Q: A lysine at the end of a glycine-rich loop marks this site on guanylate kinase, the enzyme that phosphorylates GMP.

The target is: MRKGNLFVLSGPSGAGKGTLVARLLSVMPHLWLSVSATTRNPRPGERDGVSYYFFDKEQFQHAIDHDEMLEWASYAGNFYGTPRASVEEKRSRGIDVLLEIEVQGALQIKKKCPDAHLIFVETPSLSVLEARLRARNTEDEEAICKRLAQAELELSLKKEYNYVLVNDDLDTALHQLVDYITSSSH

The starting minibinder is: QLRELISLLIRTLRMLAELDANGDDDDDDDDDDDDDDGGHPHSRRSLLEFYAAFFIEKIIEALQ

Predicted complex (target, then binder):
């Protein structure tokens, strides 16, 4: 049985990654979306192994120290990351794995998993990204400027990726993404 | 290549300095973007620190 491929999808906030992933999973039922690990307590309705794998901080730190997190980050006093074990278990069964993670997480994956297929999702231009962020009408000017400054930095990193996907028209972007994944998987 | 990396590092460091000057908390990053963007939450500070380290490593490699 062939080992499943590892696909990593990232890009700046506002590029439309979440909608694209939802559509992708609906048309590619063999693609498994990775479940993250966290040290925060479960919220009502969350279940271990479904919403997240819930670790305590000692377990998570032990996993970091023993290279059992493919990528990880800290937020609000907690750790978040991608466990190696679940990804490798799926891949060993011939299941393709999709990680939807931030650019810094993708760079960690690149270093640890050189056979990963890194996909960078962007808008046709920075002005289109700005327009999408402003259309949300939920953030003040200072917050939008911070997001744009971060997005510009992250756009400079797309050269570290295997494939750059421009999300202008959602259906077009989806077909290109399906084509890329299909051609990589045979 | 080297000039671009140094420019990116300087820009990253300026963004970190702006966080310190404005008193921004790591928790100000928008992590409720389940509607549009996936991924797990991250602090803006820890992300910028990662990028600075990444650019430093690339600069060192370029100097060999």
């Amino acid at each position: 049985m062939r080992k499943g491929n590892l696909f990593v999808l990232s890009g700046p906030s506002g590029a439309g990654k979440g909608t694209l992933v939802a559509r992708l999973l609906s048309v590619m039922p063999h693609l498994w979306l990775s479940v993250s690990a966290t040290t925060r307590n479960p919220r009502p309705g969350e279940r271990d192994g479904v919403s997240y794998y819930f670790f305590d901080k000692e377990q998570f730190q032990h996993a970091i120290d023993h290279d059992e997190m493919l990528e990880w980050a800290s937020y609000a006093g907690n750790f978040y990351g991608t466990p190696r074990a679940s990804v490798e278990e799926k891949r060993s069964r011939g299941i393709d794995v999709l990680l939807e993670i931030e650019v810094q997480g993708a760079l960690q994956i690149k270093k640890k998993c050189p056979d990963a297929h890194l996909i960078f999702v962007e808008t046709p231009s920075l002005s289109v990204l700005e327009a999408r962020l402003r259309a949300r009408n939920t953030e003040d000017e200072e917050a939008i400027c911070k997001r744009l400054a971060q997005a510009e930095l992250e756009l400079s990193l797309k050269k570290e990726y295997n494939y750059v996907l421009v999300n202008d028209d959602l259906d077009t972007a989806l077909h290109q993404l399906v084509d890329y994944i299909t051609s990589s998987s045979h | 290549q080297l000039r671009e990396l140094i420019s990116l590092l300087i820009r990253t460091l300026r963004m970190l300095a702006e966080l310190d000057a404005n008193g921004d908390d790591d928790d100000d990053d928008d992590d409720d973007d389940d509607d549009d963007d996936g991924g797990h939450p991250h602090s803006r500070r820890s992300l910028l620190e990662f990028y600075a380290a990444f650019f430093i490593e690339k600069i060192i490699e370029a100097l060999q």

How do they fit together?

A: The structures and all effects on binding are computed predictions, not measurements. The binder's two helices lie against target helices bearing Gln104 and Leu153. Its long, acidic connecting loop reaches that lysine, Lys17, and the target strands around Glu71 and Tyr80. Each variant builds on the best design so far, the parent sequence, and its substitutions carry forward only if it does better.

Q: Do D27N, D30P and E57D favour binding or disfavour it?

A: Neither, the predictions suggest. All three acidic residues only graze the target. Afterwards, binder Pro30 brushes target Tyr75 and the other two have no stable partner, so these charges seem to contribute little.

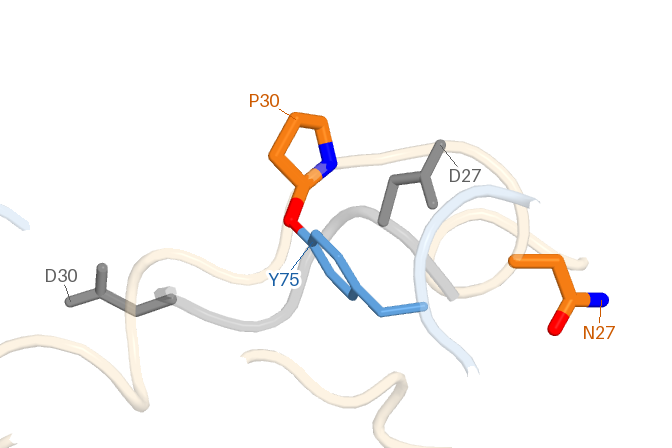
D30P and D27N are shown near target Tyr75, with old side chains in gray, new ones in orange and target residues in blue. These views use one predicted model apiece and draw its polar contacts as dashes; the text follows the consensus of the predictions, so the two can differ.

Q: Is the variant with D31F, D36S and G39Y going to bind worse?

A: Yes, it is predicted to. Binder Asp36 hydrogen-bonds to the target backbone from Gly16 to Gly18 and pairs with Arg136, whereas serine bonds to target Glu100. The binder's new Tyr39 packs along target residues 100 to 102, and its Phe31 makes only glancing contact. A phosphate-binding loop plausibly prefers a carboxylate, though no substitution is isolated here.

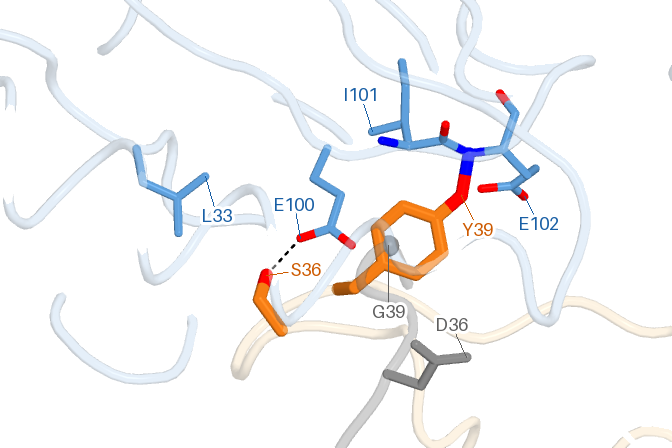
D36S and G39Y are shown with target Glu100, Ile101 and Glu102.

Q: I only have budget for variants expected to improve binding. Does H40L with R44Q and F54H qualify?

A: It doesn't; predicted binding goes down. Binder His40 hydrogen-bonds to target Glu71 and rests against Tyr80 and Gly81. Leucine still reaches Tyr80 but has no polar group for Glu71, a possible cause. Binder Gln44 trades a bond to target Gln150 for one to the Lys146 backbone, while binder His54 loses target Leu157 and bonds to Glu160.

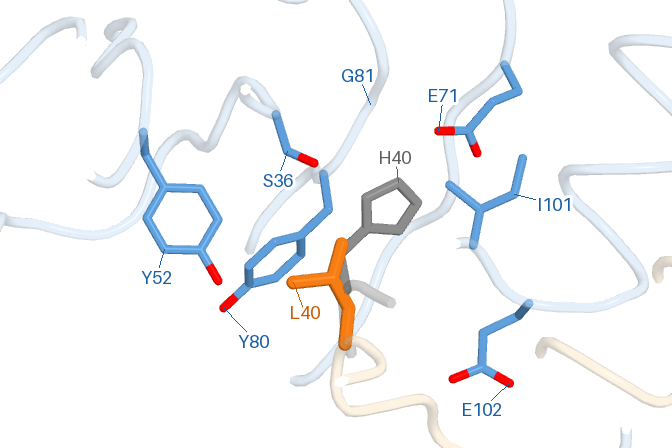
H40L is shown among target Tyr52, Glu71, Tyr80 and Gly81.

Q: State how the L5Y, H40Y and L47T substitutions alter the interaction.

A: The modelled interaction is enhanced, and this becomes the parent sequence. Binder Tyr40 keeps the hydrogen bond to target Glu71 and sets a larger ring against Tyr80 and Gly81. Binder Tyr5 reaches target Lys159 and Glu160, where leucine had no lasting contact. Binder Thr47 keeps target Gln104 but releases Gln150. Either tyrosine could help, but the gain belongs to the set.

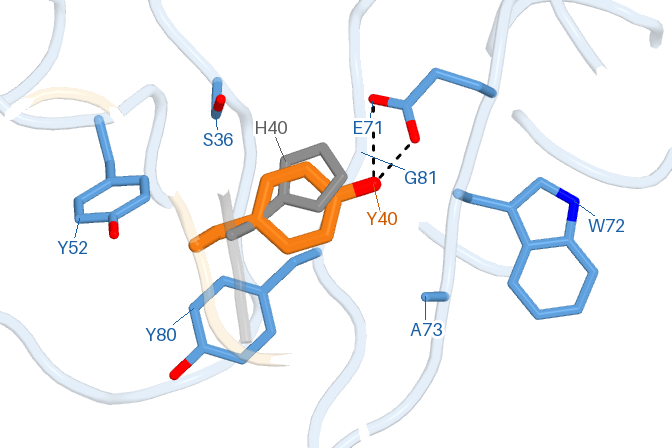
H40Y is shown with target Glu71, Tyr80 and Gly81.

Q: Do Q1M, Y40L and T47N favour binding or disfavour it?

A: They strongly disfavour it in the prediction. Leucine at binder position 40 again forfeits target Glu71 and Gly81, strengthening the case for a hydrogen-bonding ring there. Binder Asn47 bonds to target Gln104, and binder Met1 finds no partner. The binder's Arg44 also loses hydrogen bonds to target Lys146 and Gln150, which may add to the cost.

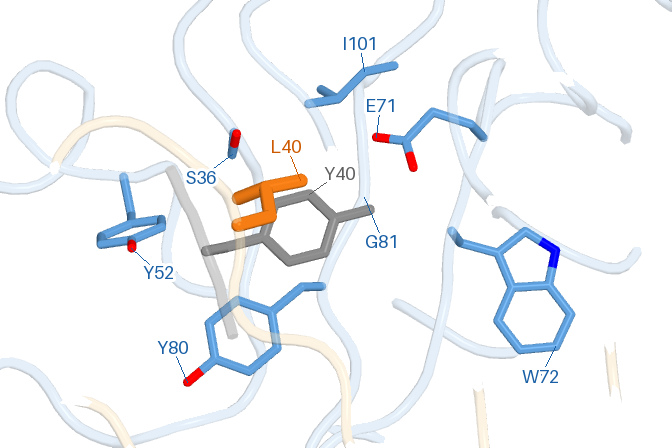
Y40L is shown with target Ser36, Glu71 and Tyr80.

Q: Will the variant with D30A, H42V and S46K bind worse?

A: No, it is predicted to bind better and becomes the parent sequence. Binder Ala30 settles against target Tyr75 and hydrogen-bonds to it through its own backbone, where aspartate only skimmed Arg147 and Gln150. Binder Val42 keeps target Ala73 and Glu102 but drops Gln104, while binder position 46 remains peripheral. Binder Asp33 gains salt bridges to target Arg40 and Arg43, so the loop may sit better overall.

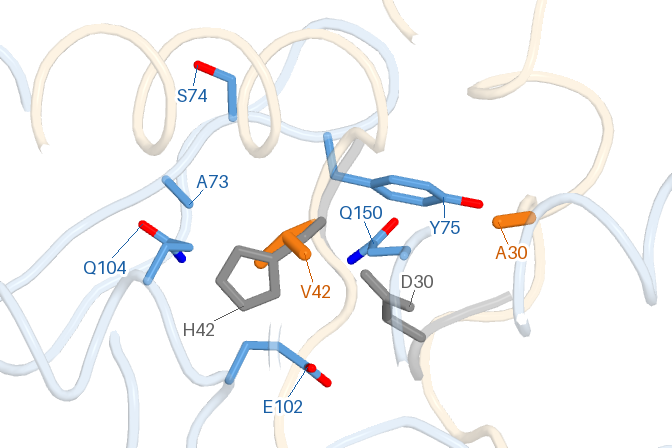
H42V and D30A are shown with target Ala73, Tyr75 and Glu102.

Q: Does L8S with D29P and D32G qualify for my budget?

A: It doesn't; computed binding is flat. Serine gives up most of binder Leu8's packing against target Ser156, suggesting that contact is dispensable. The two loop positions make at most faint contact before or after.

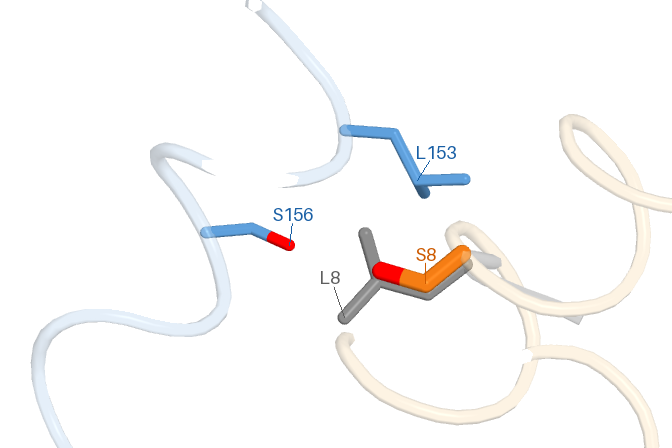
L8S is shown beside target Leu153 and Ser156.

Q: How do D29P, D31S and D32G alter the interaction?

A: They leave it essentially unaltered in the model. These binder aspartates only brush target Lys146, Arg43 and Tyr75, respectively, and their replacements engage no more firmly. Binder Asp33 loses its bridge to target Arg40 without evident cost.

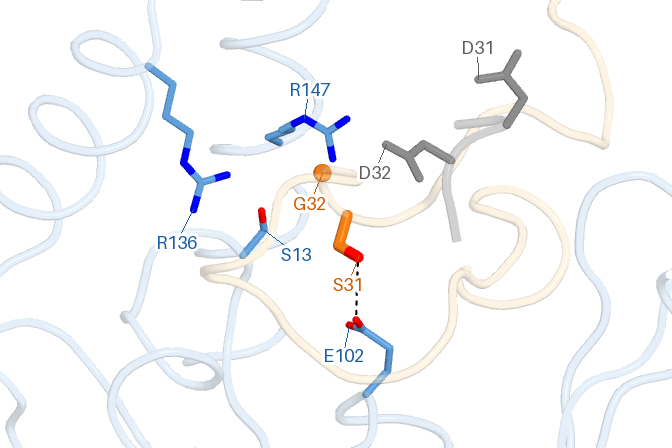
D31S and D32G are shown with target Ser13, Arg136 and Arg147.

Q: Do D31I, P41F and S43L favour binding or disfavour it?

A: They disfavour predicted binding by a wide margin. Binder Pro41 nestles against target Tyr75 and Tyr80, but phenylalanine keeps only Tyr75. Binder Leu43 loses serine's backbone hydrogen bond to target Ser74, and binder Ile31 holds nothing. The pose shifts, and both salt bridges from binder Asp33 disappear. Proline's rigidity may help shape this stretch to fit the strands.

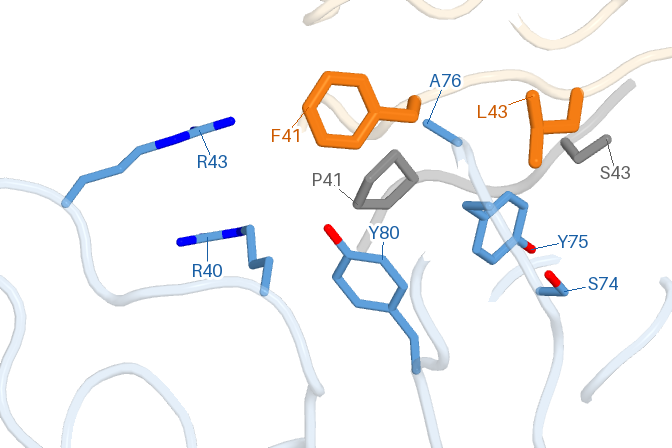
P41F and S43L are shown with target Ser74, Tyr75 and Tyr80.

Q: Is the M15F, D37E and K58E variant going to bind worse?

A: No, about equally, as modelled. Binder Phe15 adds target Lys146 to methionine's contacts with Ala149 and Gln150. Binder Glu37 keeps target Arg136 and gains Lys17, but loses a hydrogen bond to Ser13. Reversing binder Lys58's charge removes its bridge to target Glu160. Gains and losses may cancel, or each may be small.

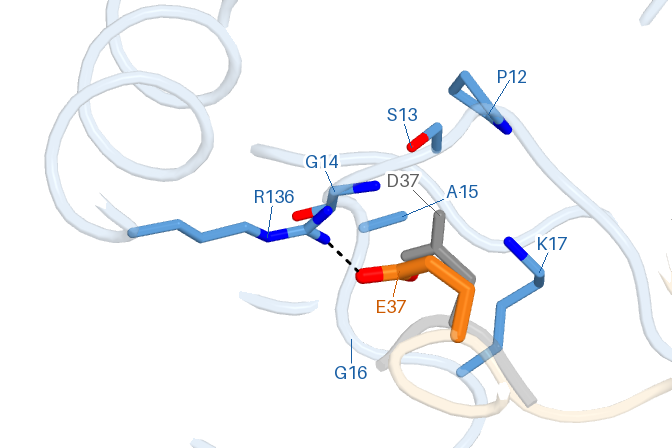
D37E is shown with target Ser13, Gly14, Lys17 and Arg136.

Q: Does D33T with R44E and Y51E earn a place in my budget?

A: It doesn't; predicted binding falls sharply. Binder Tyr51 lies among target Val103, Gln104, Leu153, Glu154 and Leu157, hydrogen-bonding to Glu154 and the Gln104 backbone. Glutamate keeps only the Leu157 packing and puts a negative charge beside Glu154, probably the main harm. However, binder Thr33 also loses both arginine bridges, and binder Glu44 gives up target Gln150 while pairing with Lys146.

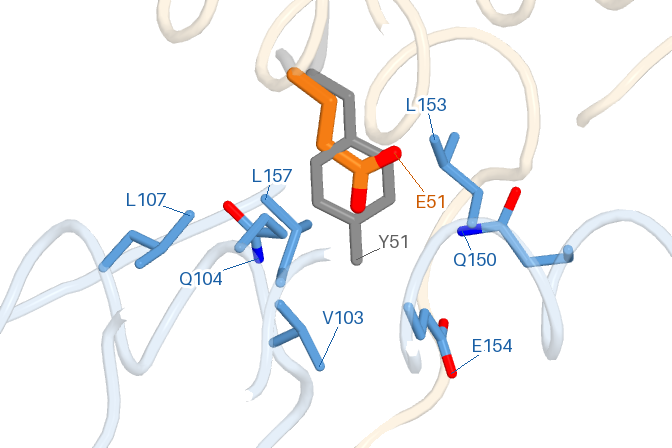
Y51E is shown among target Val103, Gln104, Leu153, Glu154 and Leu157.

Q: State how A30S, P41E and R44Y alter the interaction.

A: The computed interaction is diminished. Binder Ser30 loses alanine's hold on target Tyr75. Binder Glu41 pairs with target Arg147 but leaves Tyr80, and binder Tyr44 leans on target Lys146 and Gln150 without arginine's hydrogen bond. A poorer fit against the two target tyrosines could explain it.

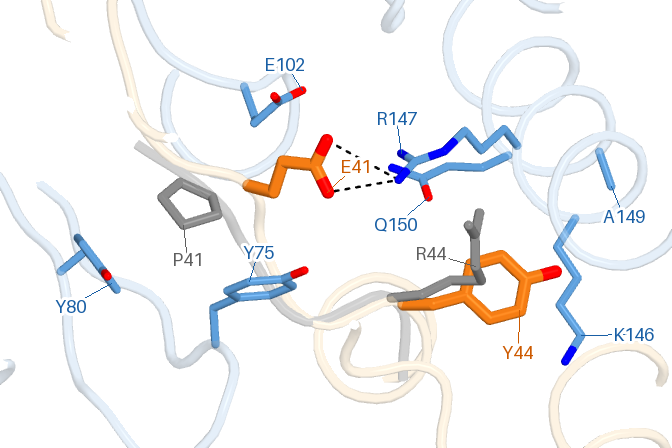
R44Y and P41E are shown with target Tyr75, Tyr80, Lys146, Arg147 and Gln150.

Q: Do Y5L, L8S and D33A favour binding or disfavour it?

A: Neither, going by the prediction. Binder position 5 lets go of target Lys159, position 8 largely leaves Ser156, and position 33 loses Arg40 and Arg43. The contacts don't explain why so much loss is tolerated, but the result hints that neither binder Tyr5 nor those bridges drove the earlier gains.

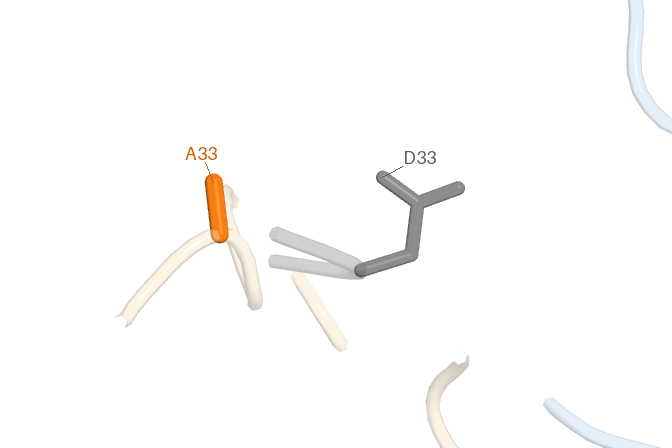
D33A is shown with no target residue near enough to draw.

Q: Will the variant with M15F, G38N and F55I bind worse?

A: No, it is expected to bind about equally. Binder Phe15 again adds target Lys146, and binder Asn38 hydrogen-bonds to target Glu100, which glycine only grazed. Isoleucine loses binder Phe55's packing against target Leu153 and Leu157, but the binder's Leu8 picks up both, perhaps compensating.

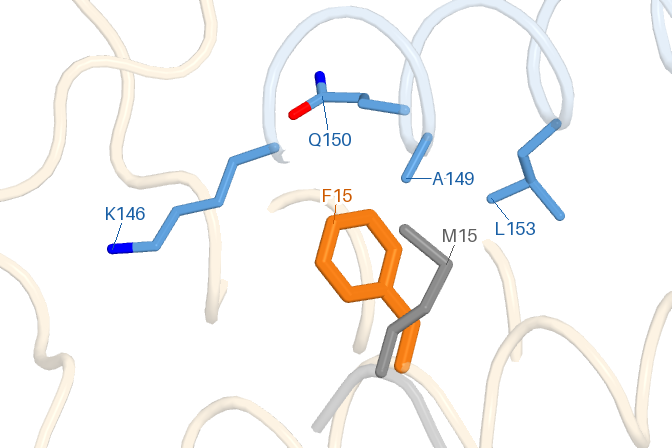
M15F is shown with target Lys146, Ala149 and Gln150.

Q: Does T12A with D29P and D33P qualify for my budget?

A: It doesn't; modelled binding stays level. Alanine retains little of binder Thr12's contact with target Leu153, and binder position 29 stays marginal. Binder Pro33 cannot pair with target Arg40 and Arg43, again suggesting those bridges are optional.

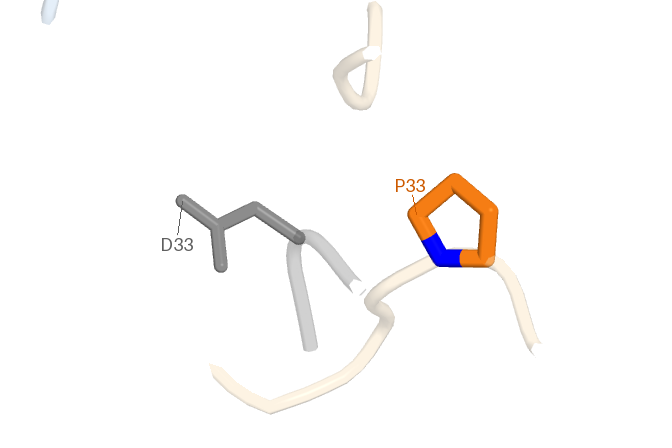
D33P is shown without target residues, as none lies close enough.

Q: How do D27N, D33T and V42L alter the interaction?

A: They leave the predicted interaction about the same. Binder Asn27 loosens its hold on target Tyr75 and Ala76, binder Thr33 drops the arginine bridges, and binder Leu42 keeps target Glu102 while exchanging Ala73 for Gln104. Target Ser74 loses its bond to binder Ser43 but gains one from binder Lys46, a possible offset.

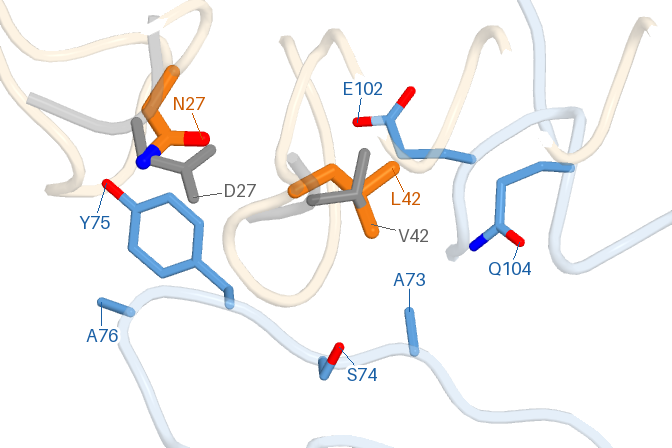
V42L and D27N are shown with target Ala73, Tyr75, Ala76, Glu102 and Gln104.

Q: Which design comes out best overall?

A: The one combining L5Y, D30A, H40Y, H42V, S46K and L47T. It is predicted to bind far better than the start, with a confidently modelled interface.

Its sequence is: QLREYISLLIRTLRMLAELDANGDDDDDDADDDDDDDGGYPVSRRKTLEFYAAFFIEKIIEALQ

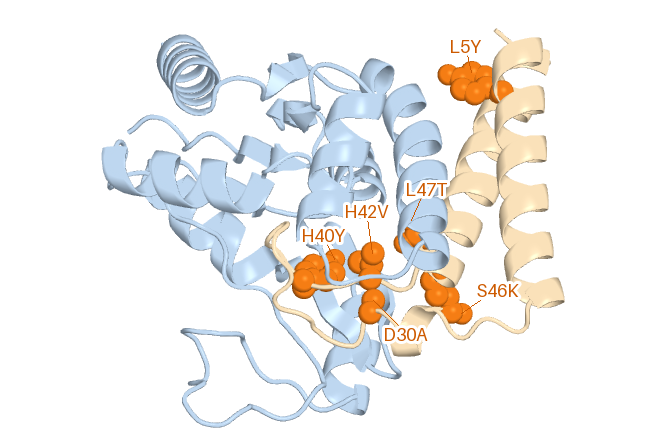
The whole complex is shown with the target in pale blue, the binder in pale orange and side chains that differ from the start as orange spheres.

Q: What does this target want from a binder?

A: Substitutions always come in groups here, so individual roles are inferred. The predictions favour hydrogen-bonding rings at two binder positions: Tyr40 against target Glu71 and Tyr80, and Tyr51 between target Gln104 and Glu154. They also favour designs with a small Ala30 and rigid Pro41 against target Tyr75, a hydrophobic side chain at 42, and Arg44 bonding to target Gln150.

Acidic binder residues at 36 and 37 appear to suit the region around target Lys17 and Arg136. Binder Phe50 and Phe54 cover target Leu107, although Phe50 is never varied. Binder positions 8, 15, 27, 29, 32 and 33 tolerate the replacements in the neutral variants, even when salt bridges vanish.

The predictions argue against leucine at binder position 40, a negative charge at 51, serine at 36, and replacing Pro41 or Arg44, since every variant carrying one of these changes fares worse.